Substitutions in a minibinder against a fern Bet v I family protein

The target was a Bet v I/Major latex protein domain-containing protein from Adiantum capillus-veneris, or possibly one domain of it: MKRVDHDVPTAHPVEEVWRVWIKNFQASLPRIVPEHYSSIDYLDGPPLAPGGIFLVKYNTASFPHFDSITARWDVIDHDKYCFKVAILEGGHLGEHSSVKNLSYSAQLVPGPEPNTCITKWTFEYDESIDHDFYEFIKEEMSIFGAAIESHMWSSRSST

The starting design was an 88-residue minibinder: MSRSDIYKVKAEEIKPELRKRFKYLRYMIDFIQFNLRFVALLEEDMKDATDDRMQRFKRRLKRLRERLERRLDKYEDELIELVEENKQ

The predicted pose of the binder on its target:
């Protein structure tokens, strides 16, 4: 079992980052990052609660290697601003990467400056021989964080 | 072999024992190029930003792009080496 930690800063408060990203998870990601996500659908169990299973469909016109992933909320705590998602099928579990038992955990905490946030990611997986996977996943989350922050700057003047 | 020439090579042209690694390198390159296009869109969205915190965000975007560019070079070099090994 490999464990990789990665901190991603966002120049917005914890509560706002959680609201934009997590509280509206199904609607937000395809709107924020349409180049990557085409839809998110709840499949089974409670939405936005532990045990809920969801399907993320990627924009295959932009990145044809991923079709979809199926994932489950193992932990989601709207009061503590943390979650754990287990990847059940698809995405990085495919033949392109020899990764197994992949999970993403995040804890949002206040950053060092007022009105800032740090997303403290932890990635857990059974390592294949793929030495570059941990750098790849860190970069993916940095880009994801950048997309969220760009969206939040664009929407600052909305009421 | 030029970097542009490596993109013309098909998996079917690669020896079976190298083919899995070839497909992996192409996957990594395609993902990095997709992400570079996405970062470019974010940079364009922020081109007129003057706020100090927005300026710091733009600098983070630039560092992210530069890291992706270095990784692209690395994987392109590895792919060139694989294609040259395939010819032997």
């Amino acid at each position: 079992m490999k464990r990789v930690d990665h901190d991603v800063p966002t120049a917005h408060p914890v509560e706002e980052v959680w609201r934009v990203w997590i509280k509206n998870f199904q609607a937000s990601l395809p709107r924020i990052v349409p180049e990557h996500y085409s839809s998110i659908d709840y499949l089974d169990g409670p939405p936005l609660a532990p045990g809920g299973i969801f399907l993320v469909k990627y924009n295959t016109a932009s990145f044809p290697h991923f079709d979809s992933i199926t994932a489950r909320w193992d932990v989601i705590d709207h009061d503590k601003y943390c979650f754990k998602v287990a990847i059940l099928e698809g995405g990085h579990l495919g033949e392109h990467s020899s990764v197994k038992n992949l999970s993403y955990s995040a804890q949002l905490v206040p950053g060092p400056e007022p009105n800032t946030c740090i997303t403290k990611w932890t990635f857990e997986y059974d390592e294949s021989i793929d030495h570059d996977f941990y750098e790849f996943i860190k970069e993916e989350m940095s880009i994801f964080g950048a997309a969220i922050e760009s969206h939040m700057w664009s929407s600052r003047s909305s009421t | 072999m030029s970097r542009s020439d490596i993109y013309k090579v098909k998996a079917e042209e690669i020896k079976p024992e190298l083919r899995k690694r070839f497909k992996y390198l192409r996957y990594m390159i395609d993902f990095i190029q997709f992400n570079l296009r996405f970062v470019a869109l974010l940079e364009e969205d922020m081109k007129d930003a003057t706020d100090d915190r927005m300026q710091r965000f733009k600098r983070r975007l630039k560092r992210l792009r530069e890291r992706l560019e270095r990784r692209l070079d690395k994987y392109e070099d590895e792919l060139i080496e694989l294609v040259e090994e395939n010819k032997q």

The binder's second and third helices lay against a helical stretch of the target, where nonpolar Phe136, Ile143, Ala146, Ala147 and Trp153 mixed with acidic Glu139, Glu140 and Glu149. Neighboring target loops contributed Glu35, His36, Phe63, Phe66, His92 and Asp132. All structures and outcomes here were computed, and none was tested experimentally.

Each variant was built on and compared with the current lead, initially the starting design. The first, Phe34Leu + Arg53Gln, was predicted to be tolerated. Leucine kept the ring's contacts with target His36, Ser62 and Phe63 but lost Glu35, while glutamine still rested against target Trp153 and added Ala11. As with every tie, the lead stayed unchanged.

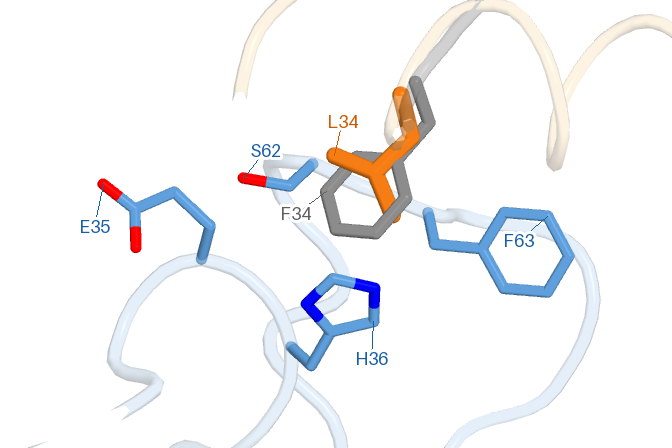
Phe34Leu beside target Glu35, His36, Ser62 and Phe63, with the old side chain gray, the new one orange and target residues blue. In every panel, a dashed line is a polar contact in that particular model; a bond that most other predictions lack is treated as absent in the text.

Asp51Ser + Tyr75Glu came out level in the prediction. Binder position 51, in a loop, had no steady partner either way. Glutamate at 75 gave up tyrosine's hydrogen bond to target Asp132 and leaned on target Phe136 instead, perhaps an even trade.

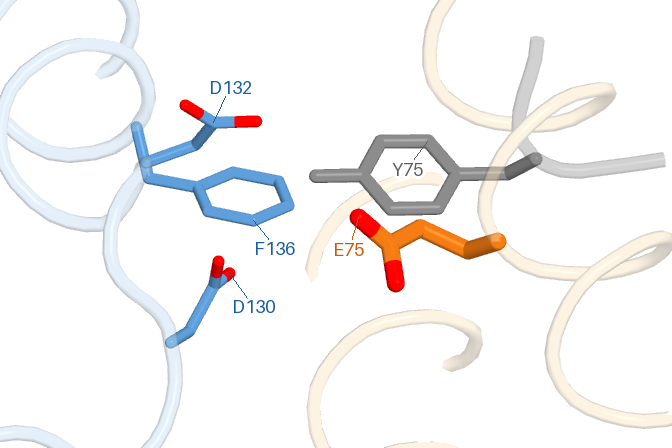
Tyr75Glu with target Asp130, Asp132 and Phe136.

Lys74Arg left predicted binding about the same. Both positively charged side chains formed a salt bridge from the third helix to target Asp132.

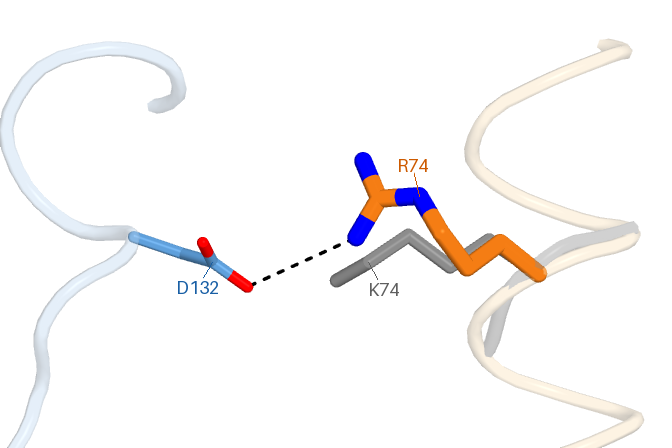
Lys74Arg next to target Asp132.

Leu42Met brought a predicted gain and became the current lead. From the second helix, leucine had covered target Ala146 and Ala147, and methionine extended that coverage to Ser150. Its longer, flexible chain probably fitted this patch of small side chains more fully.

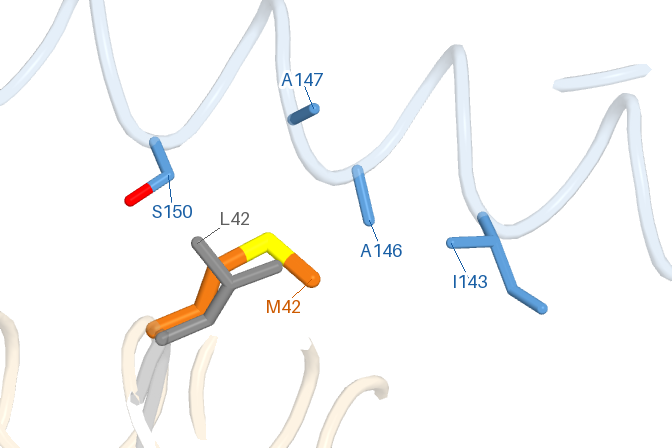
Leu42Met with target Ile143, Ala146, Ala147 and Ser150.

Lys20Pro + Met42Lys + Arg56Phe + Arg67Met was predicted to bind worse and was dropped. Lysine at 42 kept target Ser150 but left the alanines, whose nonpolar surface offers little to a charge. Replacing the arginines removed salt bridges to target Glu113 and Glu139. Proline lost the contact with target Ile129 and may have strained the second helix. Any of these could have contributed.

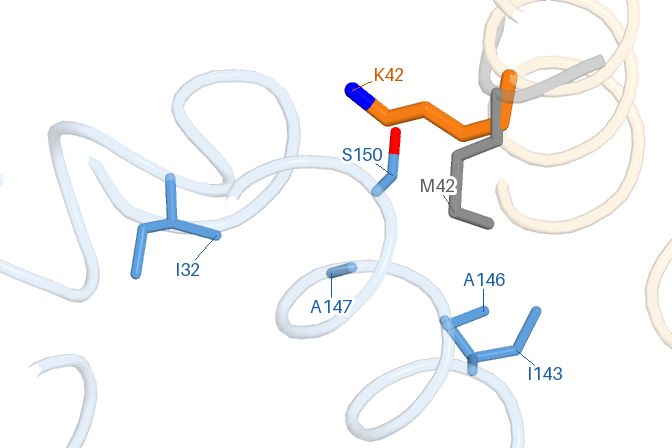
Met42Lys with target Ile143, Ala146, Ala147 and Ser150.

Tyr27Arg + Asp30Glu + Phe34Tyr + Leu61Gln produced a large predicted loss. Binder Tyr27 had nestled among target Phe63, His65, Phe66 and His96 while hydrogen bonding to His92. Arginine retained only Phe66 and bonded to the target backbone at Gly91. Glutamate at 30 lost a hydrogen bond to target His65, tyrosine at 34 gained one to the backbone of target Glu35, and position 61 remained peripheral. Removing a ring from an aromatic cluster is a plausible cause, though it was not tested alone.

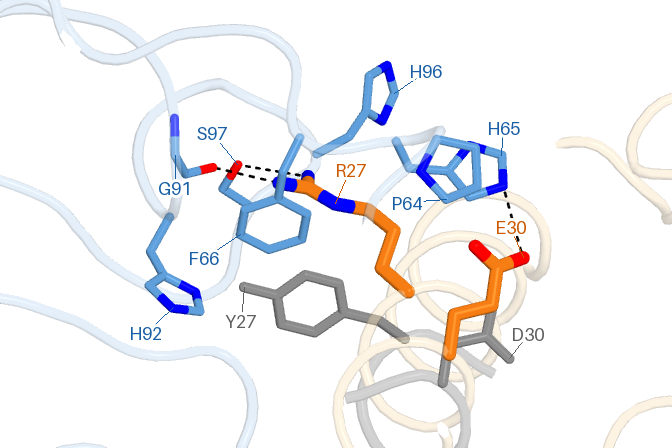
Tyr27Arg + Asp30Glu among target His65, Phe66, Gly91, His92 and His96.

Tyr24Phe + Phe31Tyr came out ahead in the prediction, and both were carried forward. Phenylalanine at 24 surrendered a hydrogen bond to target Asp130 but stayed against it, adding Ser97 and Ile129. Tyrosine at 31 preserved the packing with target Phe63, Phe136 and Glu140, reached His92 and hydrogen bonded to Glu140. A hydroxyl suits a neighboring carboxylate, but either substitution could have supplied the gain.

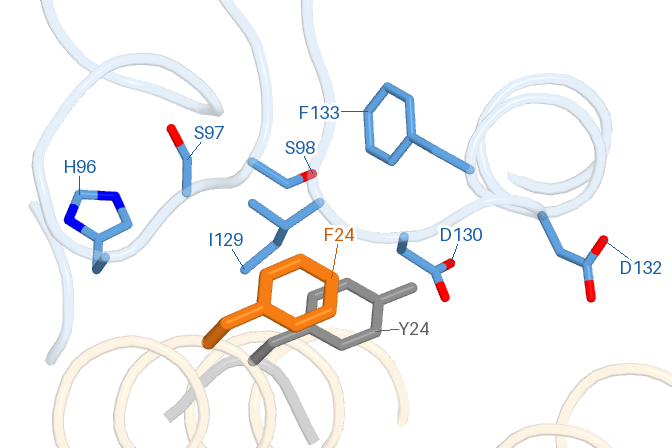
Tyr24Phe with target His96, Ser97, Ile129 and Asp130.

Met28Ile made no appreciable difference to the prediction. Either nonpolar side chain reached from the second helix to target Phe136, suggesting some freedom of shape there.

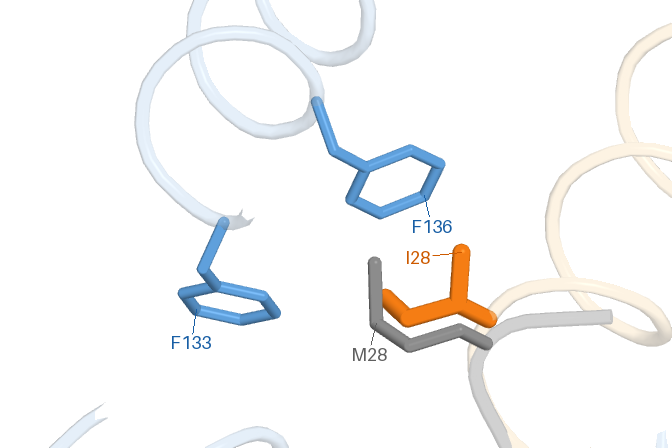
Met28Ile beside target Phe133 and Phe136.

Phe24Ser + Phe38Ile + Leu41Glu + Met54Ala was predicted to be damaging. Serine exchanged the ring's loop packing for a hydrogen bond to the backbone of target His96. Isoleucine at 38 held target Ile143 but lost Val33, His36 and Ala147. Glutamate at 41 put a negative charge beside target Glu35, where leucine had packed, while alanine at 54 still touched target Trp153. Reduced packing and charge repulsion may both have mattered.

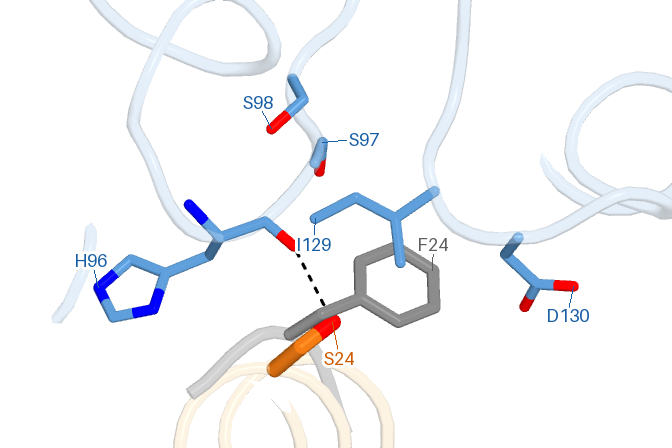
Phe24Ser with target His96, Ser97, Ser98, Ile129 and Asp130.

Tyr27Asn + Arg37His + Met42Phe + Arg53Tyr fell far behind in the prediction. The binder could not be placed reliably, so its new contacts are unknown. In the lead, Tyr27 had occupied the target's aromatic cluster, Arg37 had bonded to the backbone of target Ser62, Met42 had covered the alanine patch and Arg53 had lain against target Trp153. Replacing Tyr27 again accompanied a large loss, but again alongside other changes.

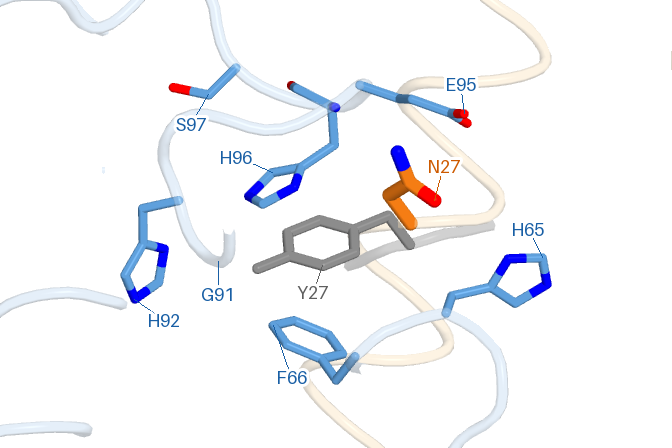
Tyr27Asn with target His65, Phe66, His92 and His96.

Arg21Glu + Leu25Ile gave a predicted loss. Binder Arg21 had only grazed target Ile129 and Asp130, and neither new residue made steady contact, so direct contacts explain little. Glutamate may have been unwelcome near acidic Asp130. Elsewhere, binder Tyr27 and Ile32 lost packing against target His92 and Phe136, respectively.

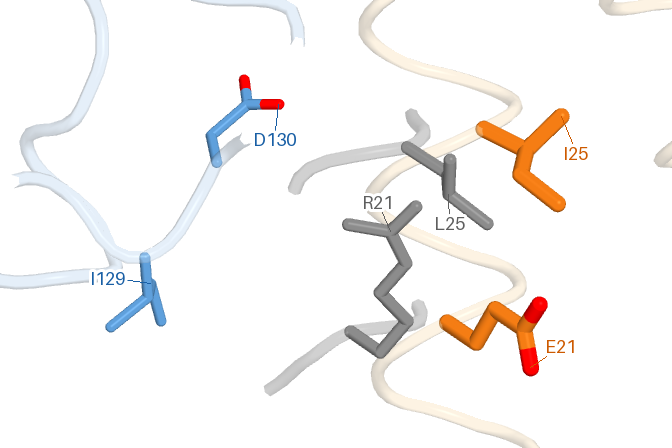
Arg21Glu + Leu25Ile near target Ile129 and Asp130.

Arg60Tyr was predicted to be neutral. This third-helix position stayed against target Pro9 and swapped a salt bridge to Glu149 for a hydrogen bond to Ser142, so that bridge appeared replaceable.

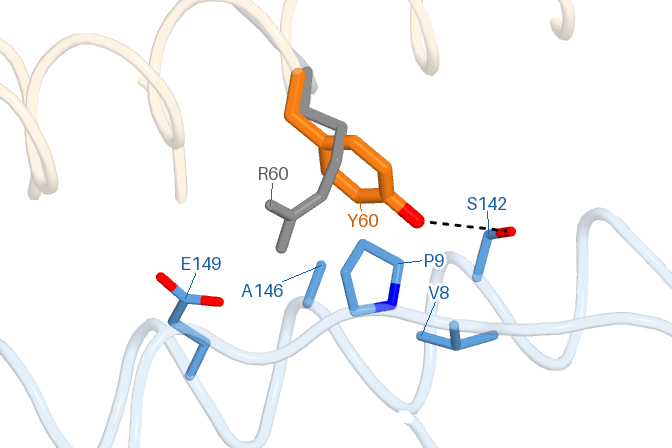
Arg60Tyr with target Pro9, Ser142, Ala146 and Glu149.

Phe38Leu + Glu81Lys roughly matched the current lead in the prediction. Leucine kept target Val33 and His36 while releasing Ile143 and Ala147, and binder position 81 made no steady contact before or after. A ring at 38 therefore seemed dispensable.

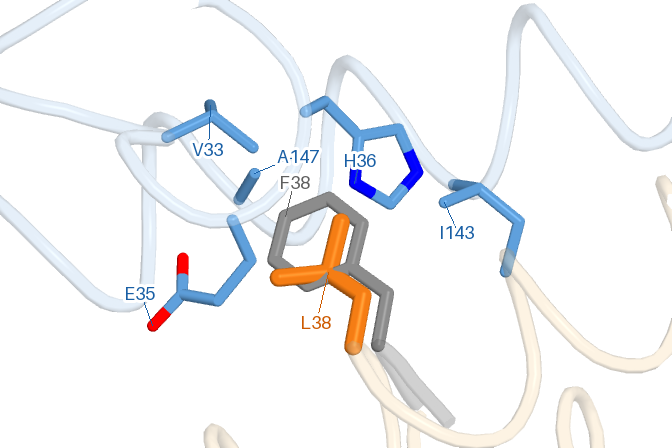
Phe38Leu among target Val33, Glu35, His36, Ile143 and Ala147.

Asp45Asn + Phe57Leu + Leu68Ala + Arg71Ser was predicted to bind better and became the current lead. Position 45 stayed marginal, while the third-helix side chains shrank. Leucine at 57 kept target Ala146, Glu149 and Ser150 but lost Trp153. Alanine at 68 left target Ile143 and only brushed Glu139. Serine at 71 retained target Phe136 but lost Glu135 and the salt bridge to Glu139.

The binder also shifted. Its Tyr31 gained target Phe66, Ile137 and a hydrogen bond to the Phe136 backbone, while its Tyr27 left target Phe63 and His65, and its Asp30 lost the bond to His65. Smaller side chains may have let the second helix settle differently, although no single substitution can take the credit.

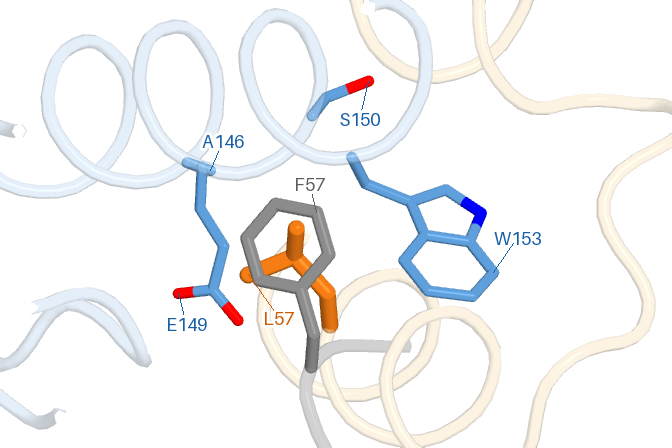
Phe57Leu with target Ala146, Glu149, Ser150 and Trp153.

Asp30Asn + Asn35Tyr + Asp51Glu + Leu64Arg was predicted to be severely damaging. Tyrosine at 35 touched more of the target helix but lost asparagine's hydrogen bond to the Phe136 backbone. Arginine at 64 traded packing against target Ser142 and Ile143 for a salt bridge to Glu139. Asparagine at 30 engaged target Phe63 and the Pro64 backbone, and position 51 stayed on target Trp153. Added bulk may have disturbed the fit, since binder Met28 and Tyr31 also lost target Phe136 and Ile137, respectively.

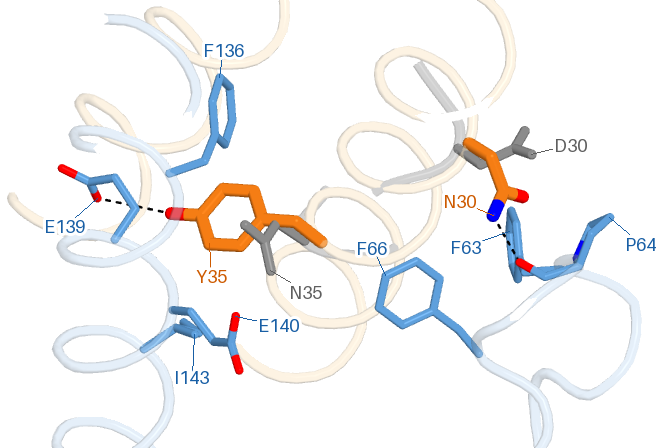
Asn35Tyr + Asp30Asn with target Phe63, Pro64, Phe136, Glu139, Glu140 and Ile143.

The best design overall carried Tyr24Phe + Phe31Tyr + Leu42Met + Asp45Asn + Phe57Leu + Leu68Ala + Arg71Ser. It had a confidently modelled interface and was predicted to bind far better than the start.

Its sequence was: MSRSDIYKVKAEEIKPELRKRFKFLRYMIDYIQFNLRFVALMEENMKDATDDRMQRLKRRLKRLRERAERSLDKYEDELIELVEENKQ

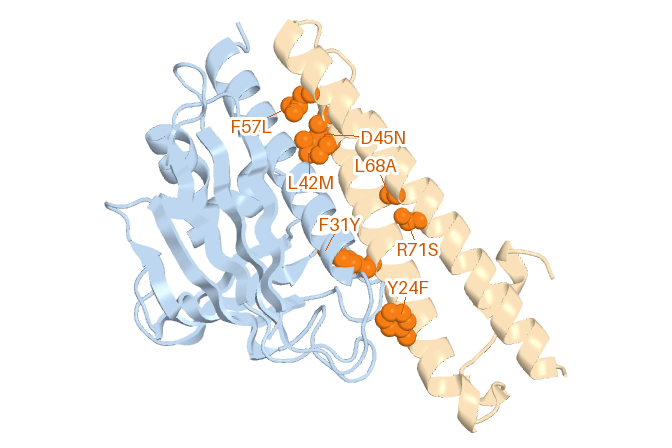
The final complex, with the target pale blue, the binder pale orange and side chains that differ from the start as orange spheres.

Against this target, the predictions favor a second helix with an aromatic face: Phe24 against target Ser97 and Ile129, Tyr27 bonded to target His92, and Tyr31 bonded to target Glu140 and the Phe136 backbone. Further along, they favor compact Asn35 against the target helix and flexible, nonpolar Met42 by target Ala147, the only gain traced to a single substitution. Binder positions 28, 34 and 38 accepted other nonpolar side chains. On the third helix, the favored combination is leucine at 57 and 64 with small residues at 68 and 71.

The changes to avoid, all inferred from combined substitutions, are removing the rings at binder positions 24 and 27, enlarging 35, putting charge at 42 or 64, and placing acids near target Glu35 or Asp130. Overall, the predictions favor close packing with well-placed hydrogen bonds over keeping every salt bridge.